Mutating a minibinder against a HEPN domain-containing protein

The surface that the binder covers has two parts: a stretch of strands with a glycine-containing turn, and a neighbouring helix and loop that present aromatic side chains. It belongs to a HEPN domain-containing protein from Gammaproteobacteria, and the sequence used here may be just one domain of that protein. Every verdict on binding below rests on computed assessments of predicted structures, with nothing measured.

Target sequence: MSKQSNVKHTQDEFLLNQFNEMSENPEYWHNKAAELFTSAGVIWKAMNSGKDLYGKCDATYKMLMGMSFEALLKGLCIESRKVTTADIISHDLVKISKIIELPLNKGENKILMLLSDYIKWAGKYPIPKNSGQLQQYRTMVASTEFDKVNIGGSNASISNNALDYEELTPLWRRLSDKLLKTPT

Starting binder, 67 residues: MRREELEELVGALMALDGINVDVYLLSRPDIREGIISVVVAVVDPDDPKLRMVEIDITWEQVRDFLS

Predicted starting complex, target first:
């Protein structure tokens, strides 16, 4: 009879139970989403308050926002009990939103499609898996984040507010409220 | 063309539209088909939001600016 063996089994049972509780409880998913959302807000504020950071943290900001939405959507999937383990590991936010039948307009779908690319690669690496994905990404950026304009007689594109922190907040709040079952 | 000259040129083009902003070059200029394509950050001191601009500048505009 081994005291060390009994202690190890008790610790393994503790960790397994805690893991299951955390993985299956939508509140833990919401708490992680809130942390990511707050962190993205810190970066957003820093980028807009100091010229040394202009455009230098943009991809990281968008990755954190994407990851925050991912956590909310996966929490909703777990709450709905409509998911497999494979669905939970996906980074395709539009696919996840369809599993829970989340009503999204065209603009919201474009935003989630683009944020998915930041989670998958654009927030982490300089290039995706192949040139076709790079072309698709650049097309989505041009159609979602930029408006074509004329500046001083020249053709130009200027960033709009579609991925601004303040503009993404209403969608985030709507998903957060839904996950917490709070009326909007 | 030097970084500062490109930034000043873009600022001058925006000023033609009545927009007075600080301009910061973000990328290497991309030279193609009689144009220079640049990406800049623009900052309006009265608007807290950063905007990014990609703009195509003709060689004629560069020449006229430097003359």
């Amino acid at each position: 009879m081994s005291k060390q063996s009994n202690v190890k089994h008790t610790q393994d049972e503790f960790l397994l139970n805690q893991f299951n509780e955390m993985s299956e409880n939508p509140e833990y998913w919401h708490n992680k989403a809130a942390e990511l959302f707050t962190s993205a807000g810190v970066i957003w504020k820093a980028m807009n308050s100091g010229k040394d950071l202009y455009g230098k943290c943009d991809a990281t900001y968008k990755m954190l926002m994407g990851m925050s939405f991912e956590a909310l959507l996966k929490g909703l999937c777990i709450e709905s009990r409509k998911v497999t383990t494979a669905d939970i590991i996906s980074h395709d936010l539009v696919k996840i939103s369809k599993i829970i039948e989340l009503p999204l307009n065209k603009g919201e779908n474009k935003i989630l499609m683009l944020l998915s690319d930041y989670i998958k690669w654009a927030g982490k690496y300089p290039i995706p898996k192949n040139s076709g994905q790079l072309q698709q990404y650049r097309t989505m950026v041009a159609s979602t984040e930029f408006d074509k304009v004329n500046i001083g007689g020249s053709n130009a594109s200027i960033s709009n507010n579609a991925l601004d922190y303040e503009e993404l907040t209403p969608l985030w709040r709507r998903l957060s409220d839904k996950l917490l079952k709070t009326p909007t | 063309m030097r970084r500062e000259e490109l930034e000043e040129l873009v600022g001058a083009l925006m000023a033609l539209d009545g927009i007075n902003v600080d301009v910061y070059l973000l990328s290497r200029p991309d030279i193609r088909e009689g144009i220079i394509s640049v990406v800049v950050a623009v900052v309006d001191p009265d608007d807290p939001k950063l905007r990014m601009v990609e703009i195509d500048i003709t060689w004629e505009q560069v020449r006229d600016f430097l003359s």

In the starting model, the binder's fourth strand pairs backbone to backbone with target N155, S157 and S159. Its first helix lies over target I151 and G152, and several of its other side chains gather around target Y54. Each design makes one mutation in the parent sequence, meaning the best sequence so far.

The L13->D variant of the binder is predicted to lose a great deal of affinity. Binder L13, in the first helix, rests against target G152, whereas aspartate only grazes target I151, G152 and S154. Binder D17 picks up contact with target I151, but binder L16 and R51 lose their contacts with target G152 and I158, respectively. A short carboxylate may be poorly suited to a place near both the turn's backbone carbonyls and the binder's own D17. L13 stays.

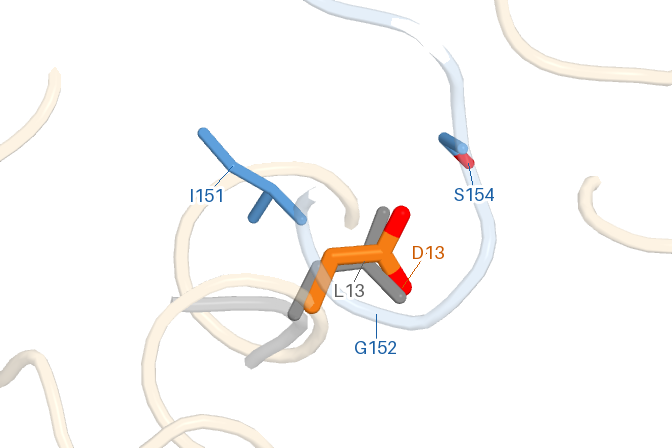
Binder mutation L13->D, with the old side chain in gray, the new one in orange, and target I151, G152 and S154 in blue. The close-ups each come from a single predicted structure, whose polar contacts are dashed; the text follows the consensus of the predictions, so the two can differ.

Predicted binding strength for the S27->G variant seems about level with the parent sequence. Neither residue at this binder loop position makes a lasting contact with the target. The backbone of binder L50 gains a hydrogen bond to target Y54, with no evident benefit, and the mutation is not kept.

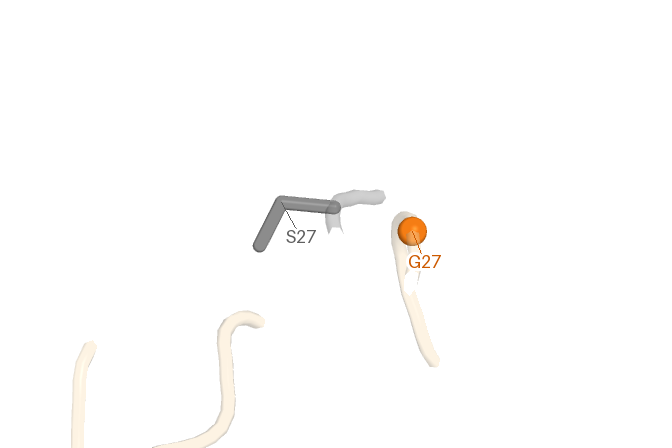
Binder mutation S27->G, with no target residue near enough to be drawn.

Under the D17->L variant, interaction with the target is expected to be strongly disfavoured. Binder D17, in the first helix, hydrogen bonds to the backbone of target G152. Leucine cannot do this and leans on target I151 instead. Binder L13 and L16 both lose contact with target G152, although binder Q61 gains a hydrogen bond to its backbone. The aspartate probably holds the helix in register over the turn, a job that nonpolar contact does not replace. D17 stays.

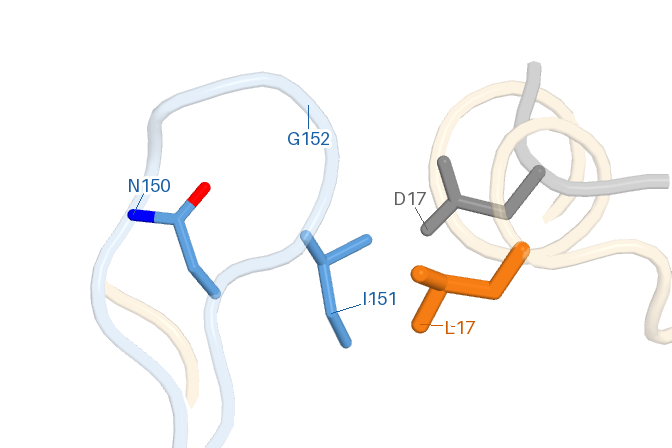
Binder mutation D17->L beside target N150, I151 and G152.

Following V43->D, this binder is predicted to bind the target more tightly. Binder V43, in the third strand, touches target Y54, while aspartate has no stable partner on the target. The backbone of binder L50 gains a hydrogen bond to target Y54, and binder R51 trades its salt bridge with target D164 for a hydrogen bond to the backbone of target S159. The nearby loop may settle better, but the contacts do not clearly explain the gain, since the same L50 bond accompanies S27->G. This design becomes the parent sequence.

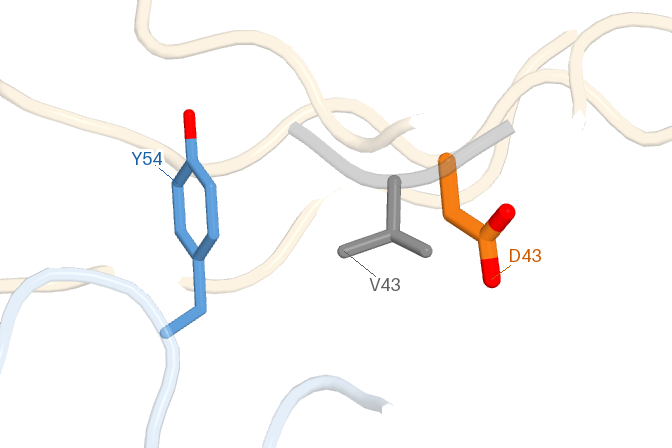
Binder mutation V43->D beside target Y54.

The A41->I variant of the binder roughly keeps its modelled affinity. Both side chains at this third-strand position lie against target Y54. Binder D17 gains contact with target I151, and binder K49 and R51 gain hydrogen bonds to the target's N160 backbone and N161, respectively. Meanwhile target Y54 loses its contact with binder L26 and its hydrogen bond to the binder's L50 backbone. Gains and losses may cancel, and A41 stays.

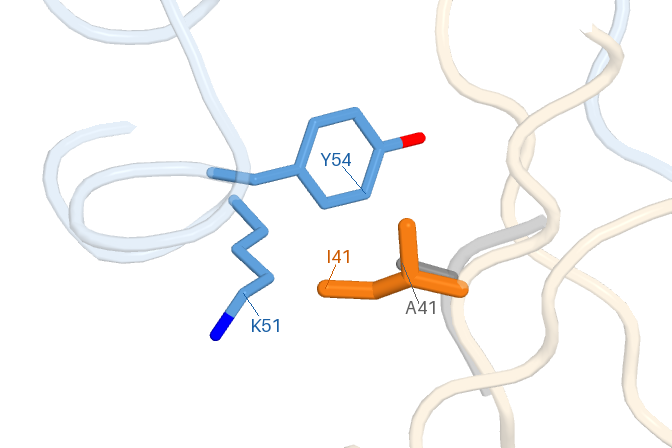
Binder mutation A41->I beside target K51 and Y54.

Computed binding strength for the L6->I variant seems much the same as for the parent sequence. This position in the binder's first helix has no persistent target contact with either isomer, so moving the side chain's branch point probably matters little to the interface. L6 is retained.

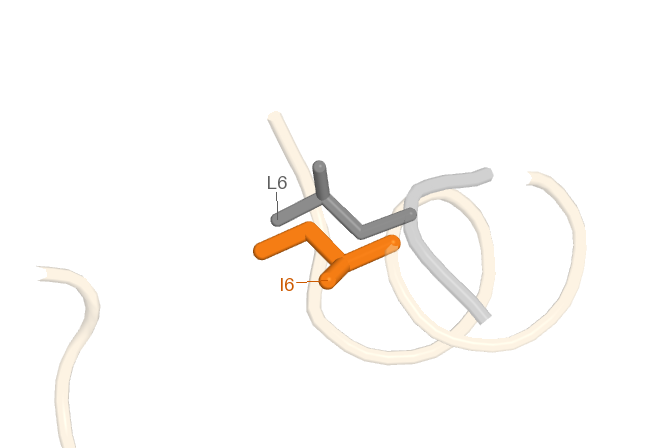
Binder mutation L6->I, with no target residue close enough to show.

Under the S27->E variant, interaction with the target is predicted to be essentially unaffected. Glutamate, like serine and glycine, finds no regular target partner from this binder loop. The position appears indifferent to both added flexibility and added charge, and the parent sequence is unchanged.

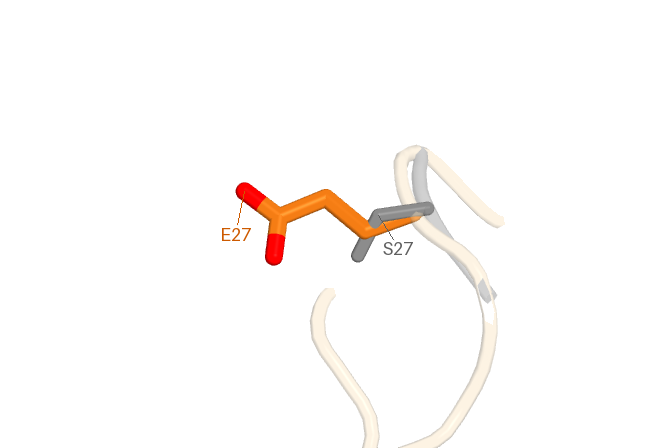
Binder mutation S27->E, with no target residue within drawing range.

Following L13->K, this binder is expected to bind about as tightly as the parent sequence. In the current parent model, binder L13 only brushes target I151, G152 and S154. Lysine lies along target G152 and S154, hydrogen bonding to the backbone of the first and also to the second. Unlike aspartate, it offers a long nonpolar stem and a hydrogen bond donor, which may be why it is tolerated. Its new bonds may only repay the cost of taking an amine partly out of water. L13 stays.

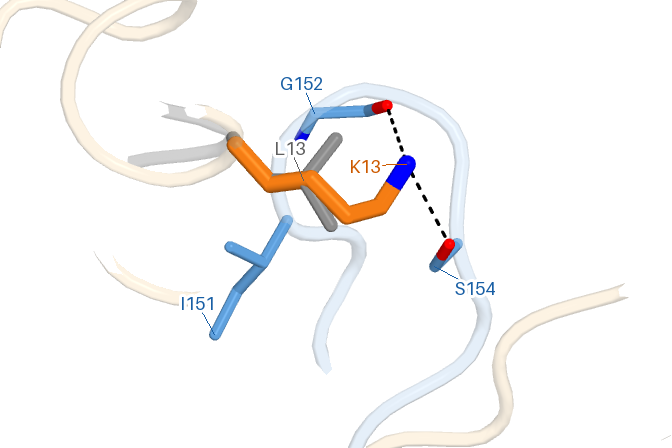
Binder mutation L13->K beside target I151, G152 and S154.

The K49->I variant of the binder gains predicted affinity. Binder K49, in the loop before the fourth strand, forms a hydrogen bond with target N161 and a salt bridge with target D164. Isoleucine instead nestles against W44 and N48 on the target helix. Binder L50 gains both contact and a backbone hydrogen bond with target N48, and binder R51 moves its hydrogen bond from the backbone of target S159 to that of N160. Covering part of a tryptophan is plausibly worth more than polar pairs that compete with water. This design, carrying V43->D + K49->I, becomes the parent sequence.

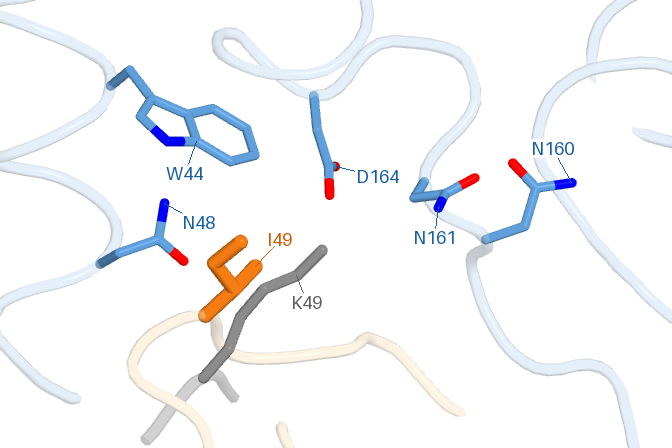
Binder mutation K49->I among target W44, N48, N160, N161 and D164.

Modelled binding strength for the I49->E variant seems far lower than for the parent sequence. Glutamate still reaches target W44, but it loses contact with target N48 and sits close to target E166. Repulsion on this acidic part of the target is a likely cause, on top of the loss of a hydrophobic side chain. That reading also fits lysine finding a salt bridge here and isoleucine doing better still. I49 stays.

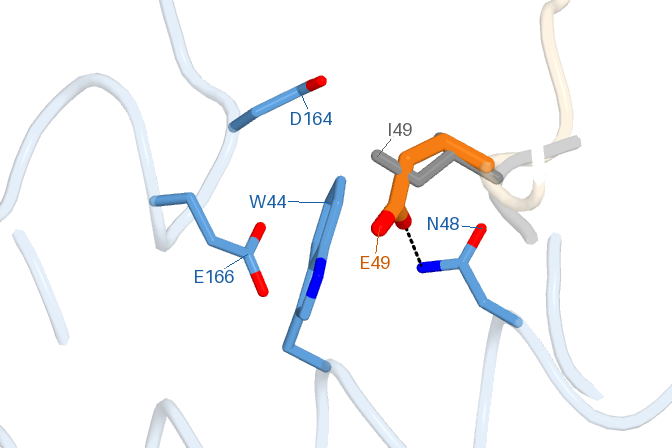
Binder mutation I49->E among target W44, N48, D164 and E166.

Under the L50->I variant, the computed interaction with the target is largely unaffected. Binder L50, in the same loop, touches target N48 and Y54 and hydrogen bonds to both through its backbone. Isoleucine touches both and adds target G50, but drops the hydrogen bond to Y54. Binder I49 also loses contact with target N48, and binder R51 with target N161. Either aliphatic shape seems to serve, and L50 is retained.

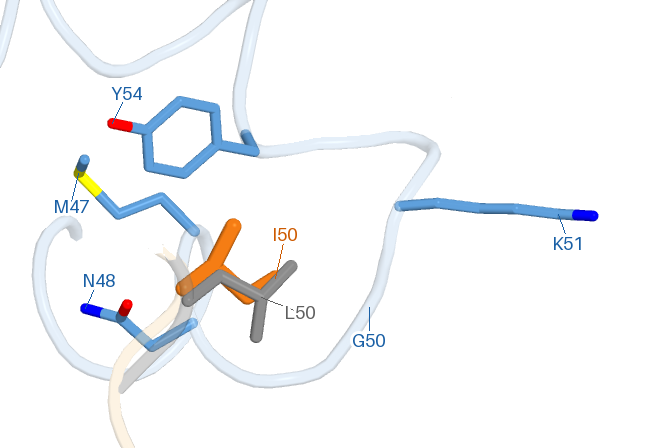
Binder mutation L50->I among target M47, N48, G50, K51 and Y54.

Following M52->R, this binder is predicted to bind the target less tightly. Binder M52, in the fourth strand, lies against target Y54 and F146, while its backbone hydrogen bonds to target Y54 and S159. Arginine keeps all of these, so the contacts alone do not explain the loss. One possibility is that a bulky charged tip is costly to accommodate in this aromatic site. M52 stays.

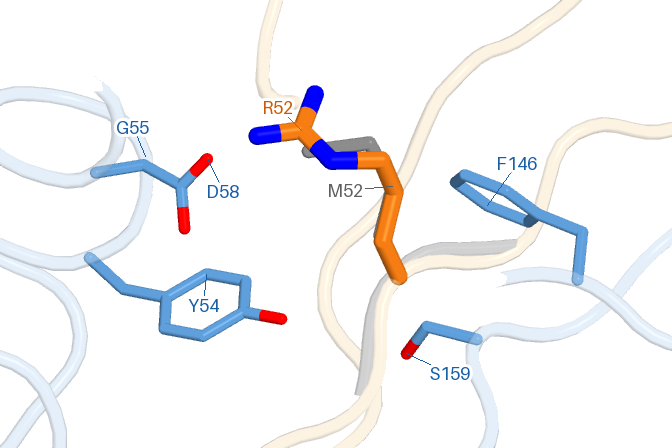
Binder mutation M52->R among target Y54, G55, D58, F146 and S159.

The M52->L variant of the binder loses predicted affinity. Leucine also preserves the contacts with target Y54, F146 and S159, leaving no obvious cause. Since leucine is nonpolar, charge cannot account for both results at this position. Methionine, being at once uncharged, unbranched and flexible, may fit the aromatic rings better than either replacement. It is retained.

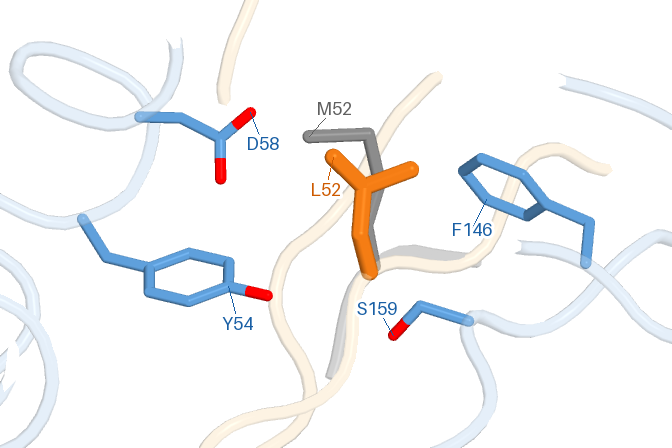
Binder mutation M52->L among target Y54, D58, F146 and S159.

Predicted binding strength for the A41->I variant, now made with binder I49 in place, seems level with the parent sequence. Isoleucine meets target Y54 as alanine does, and again Y54 loses its contact with binder L26 and its hydrogen bond to the binder's L50 backbone. Binder L50 gains contact with target G50, while I49 loses target N48. Extra bulk here appears to redistribute contacts without improving them, so A41 stays.

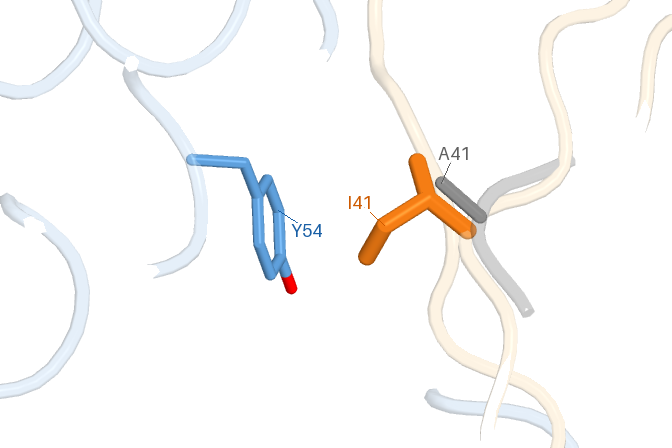
Binder mutation A41->I beside target Y54.

Under the L16->K variant, interaction with the target is expected to be about unchanged. Both leucine and lysine reach from the binder's first helix to target G152. The methylenes of lysine can probably supply this modest contact just as well. The mutation is not carried forward.

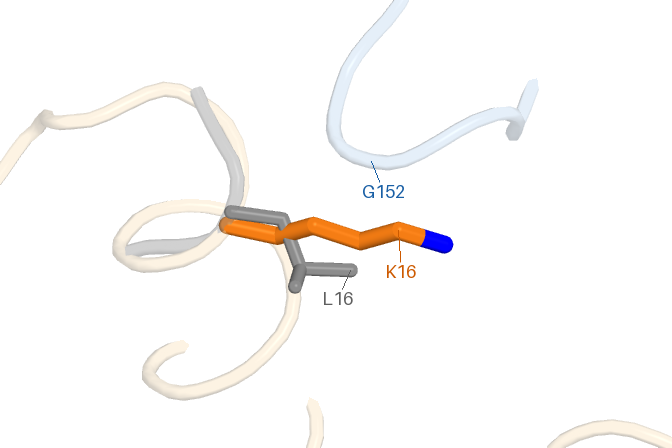
Binder mutation L16->K beside target G152.

Following E8->Q, this binder is predicted to hold the target about as tightly as the parent sequence. Neither side chain at this first-helix position consistently meets the target, which likely explains why removing the charge has so little effect. E8 is retained.

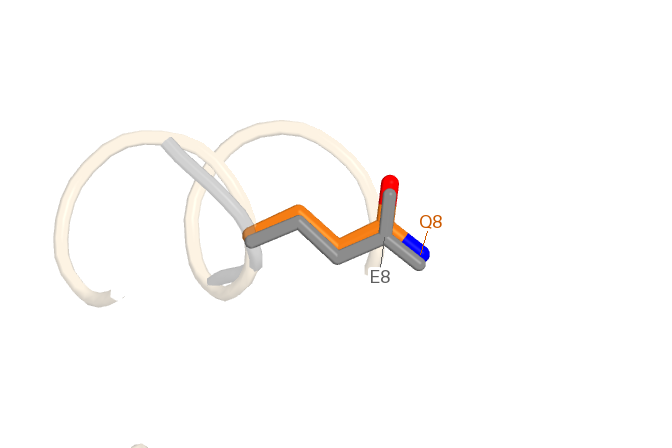
Binder mutation E8->Q, with no target residue near enough to appear.

The best design overall is V43->D + K49->I. It is predicted to bind far better than the starting binder, and its interface is modelled with confidence.

Final binder sequence: MRREELEELVGALMALDGINVDVYLLSRPDIREGIISVVVAVDDPDDPILRMVEIDITWEQVRDFLS

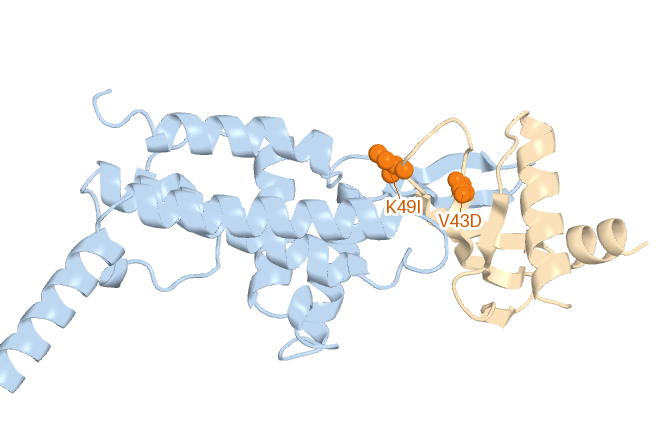
The whole final complex, with the target in pale blue, the binder in pale orange, and the side chains from V43->D + K49->I as orange spheres.

The predictions favour a binder that pairs its fourth strand with the target's strand and covers the surface on either side. The backbones of binder M52, E54 and D56 pair with target S159, S157 and N155. Binder V53 and I55 add nonpolar contact with target I158 and I151, and binder R51 shows its salt bridge to target D164 again in the final model, though these three positions are untested. At the turn, the models favour binder D17 for its hydrogen bond to the target's G152 backbone, with either leucine or lysine at binder positions 13 and 16.

On the aromatic side, they favour methionine at binder position 52 against target Y54 and F146, hydrophobic isoleucine at 49 against target W44 and N48, and leucine or isoleucine at 50. Aspartate is preferred to valine at binder position 43, apparently for indirect reasons. The mutations tried at binder positions 6, 8, 27 and 41 make little difference. The predictions argue against acidic side chains at binder positions 13 and 49, against trading the hydrogen bond of D17 for hydrophobic contact, and against replacing M52 with arginine or leucine.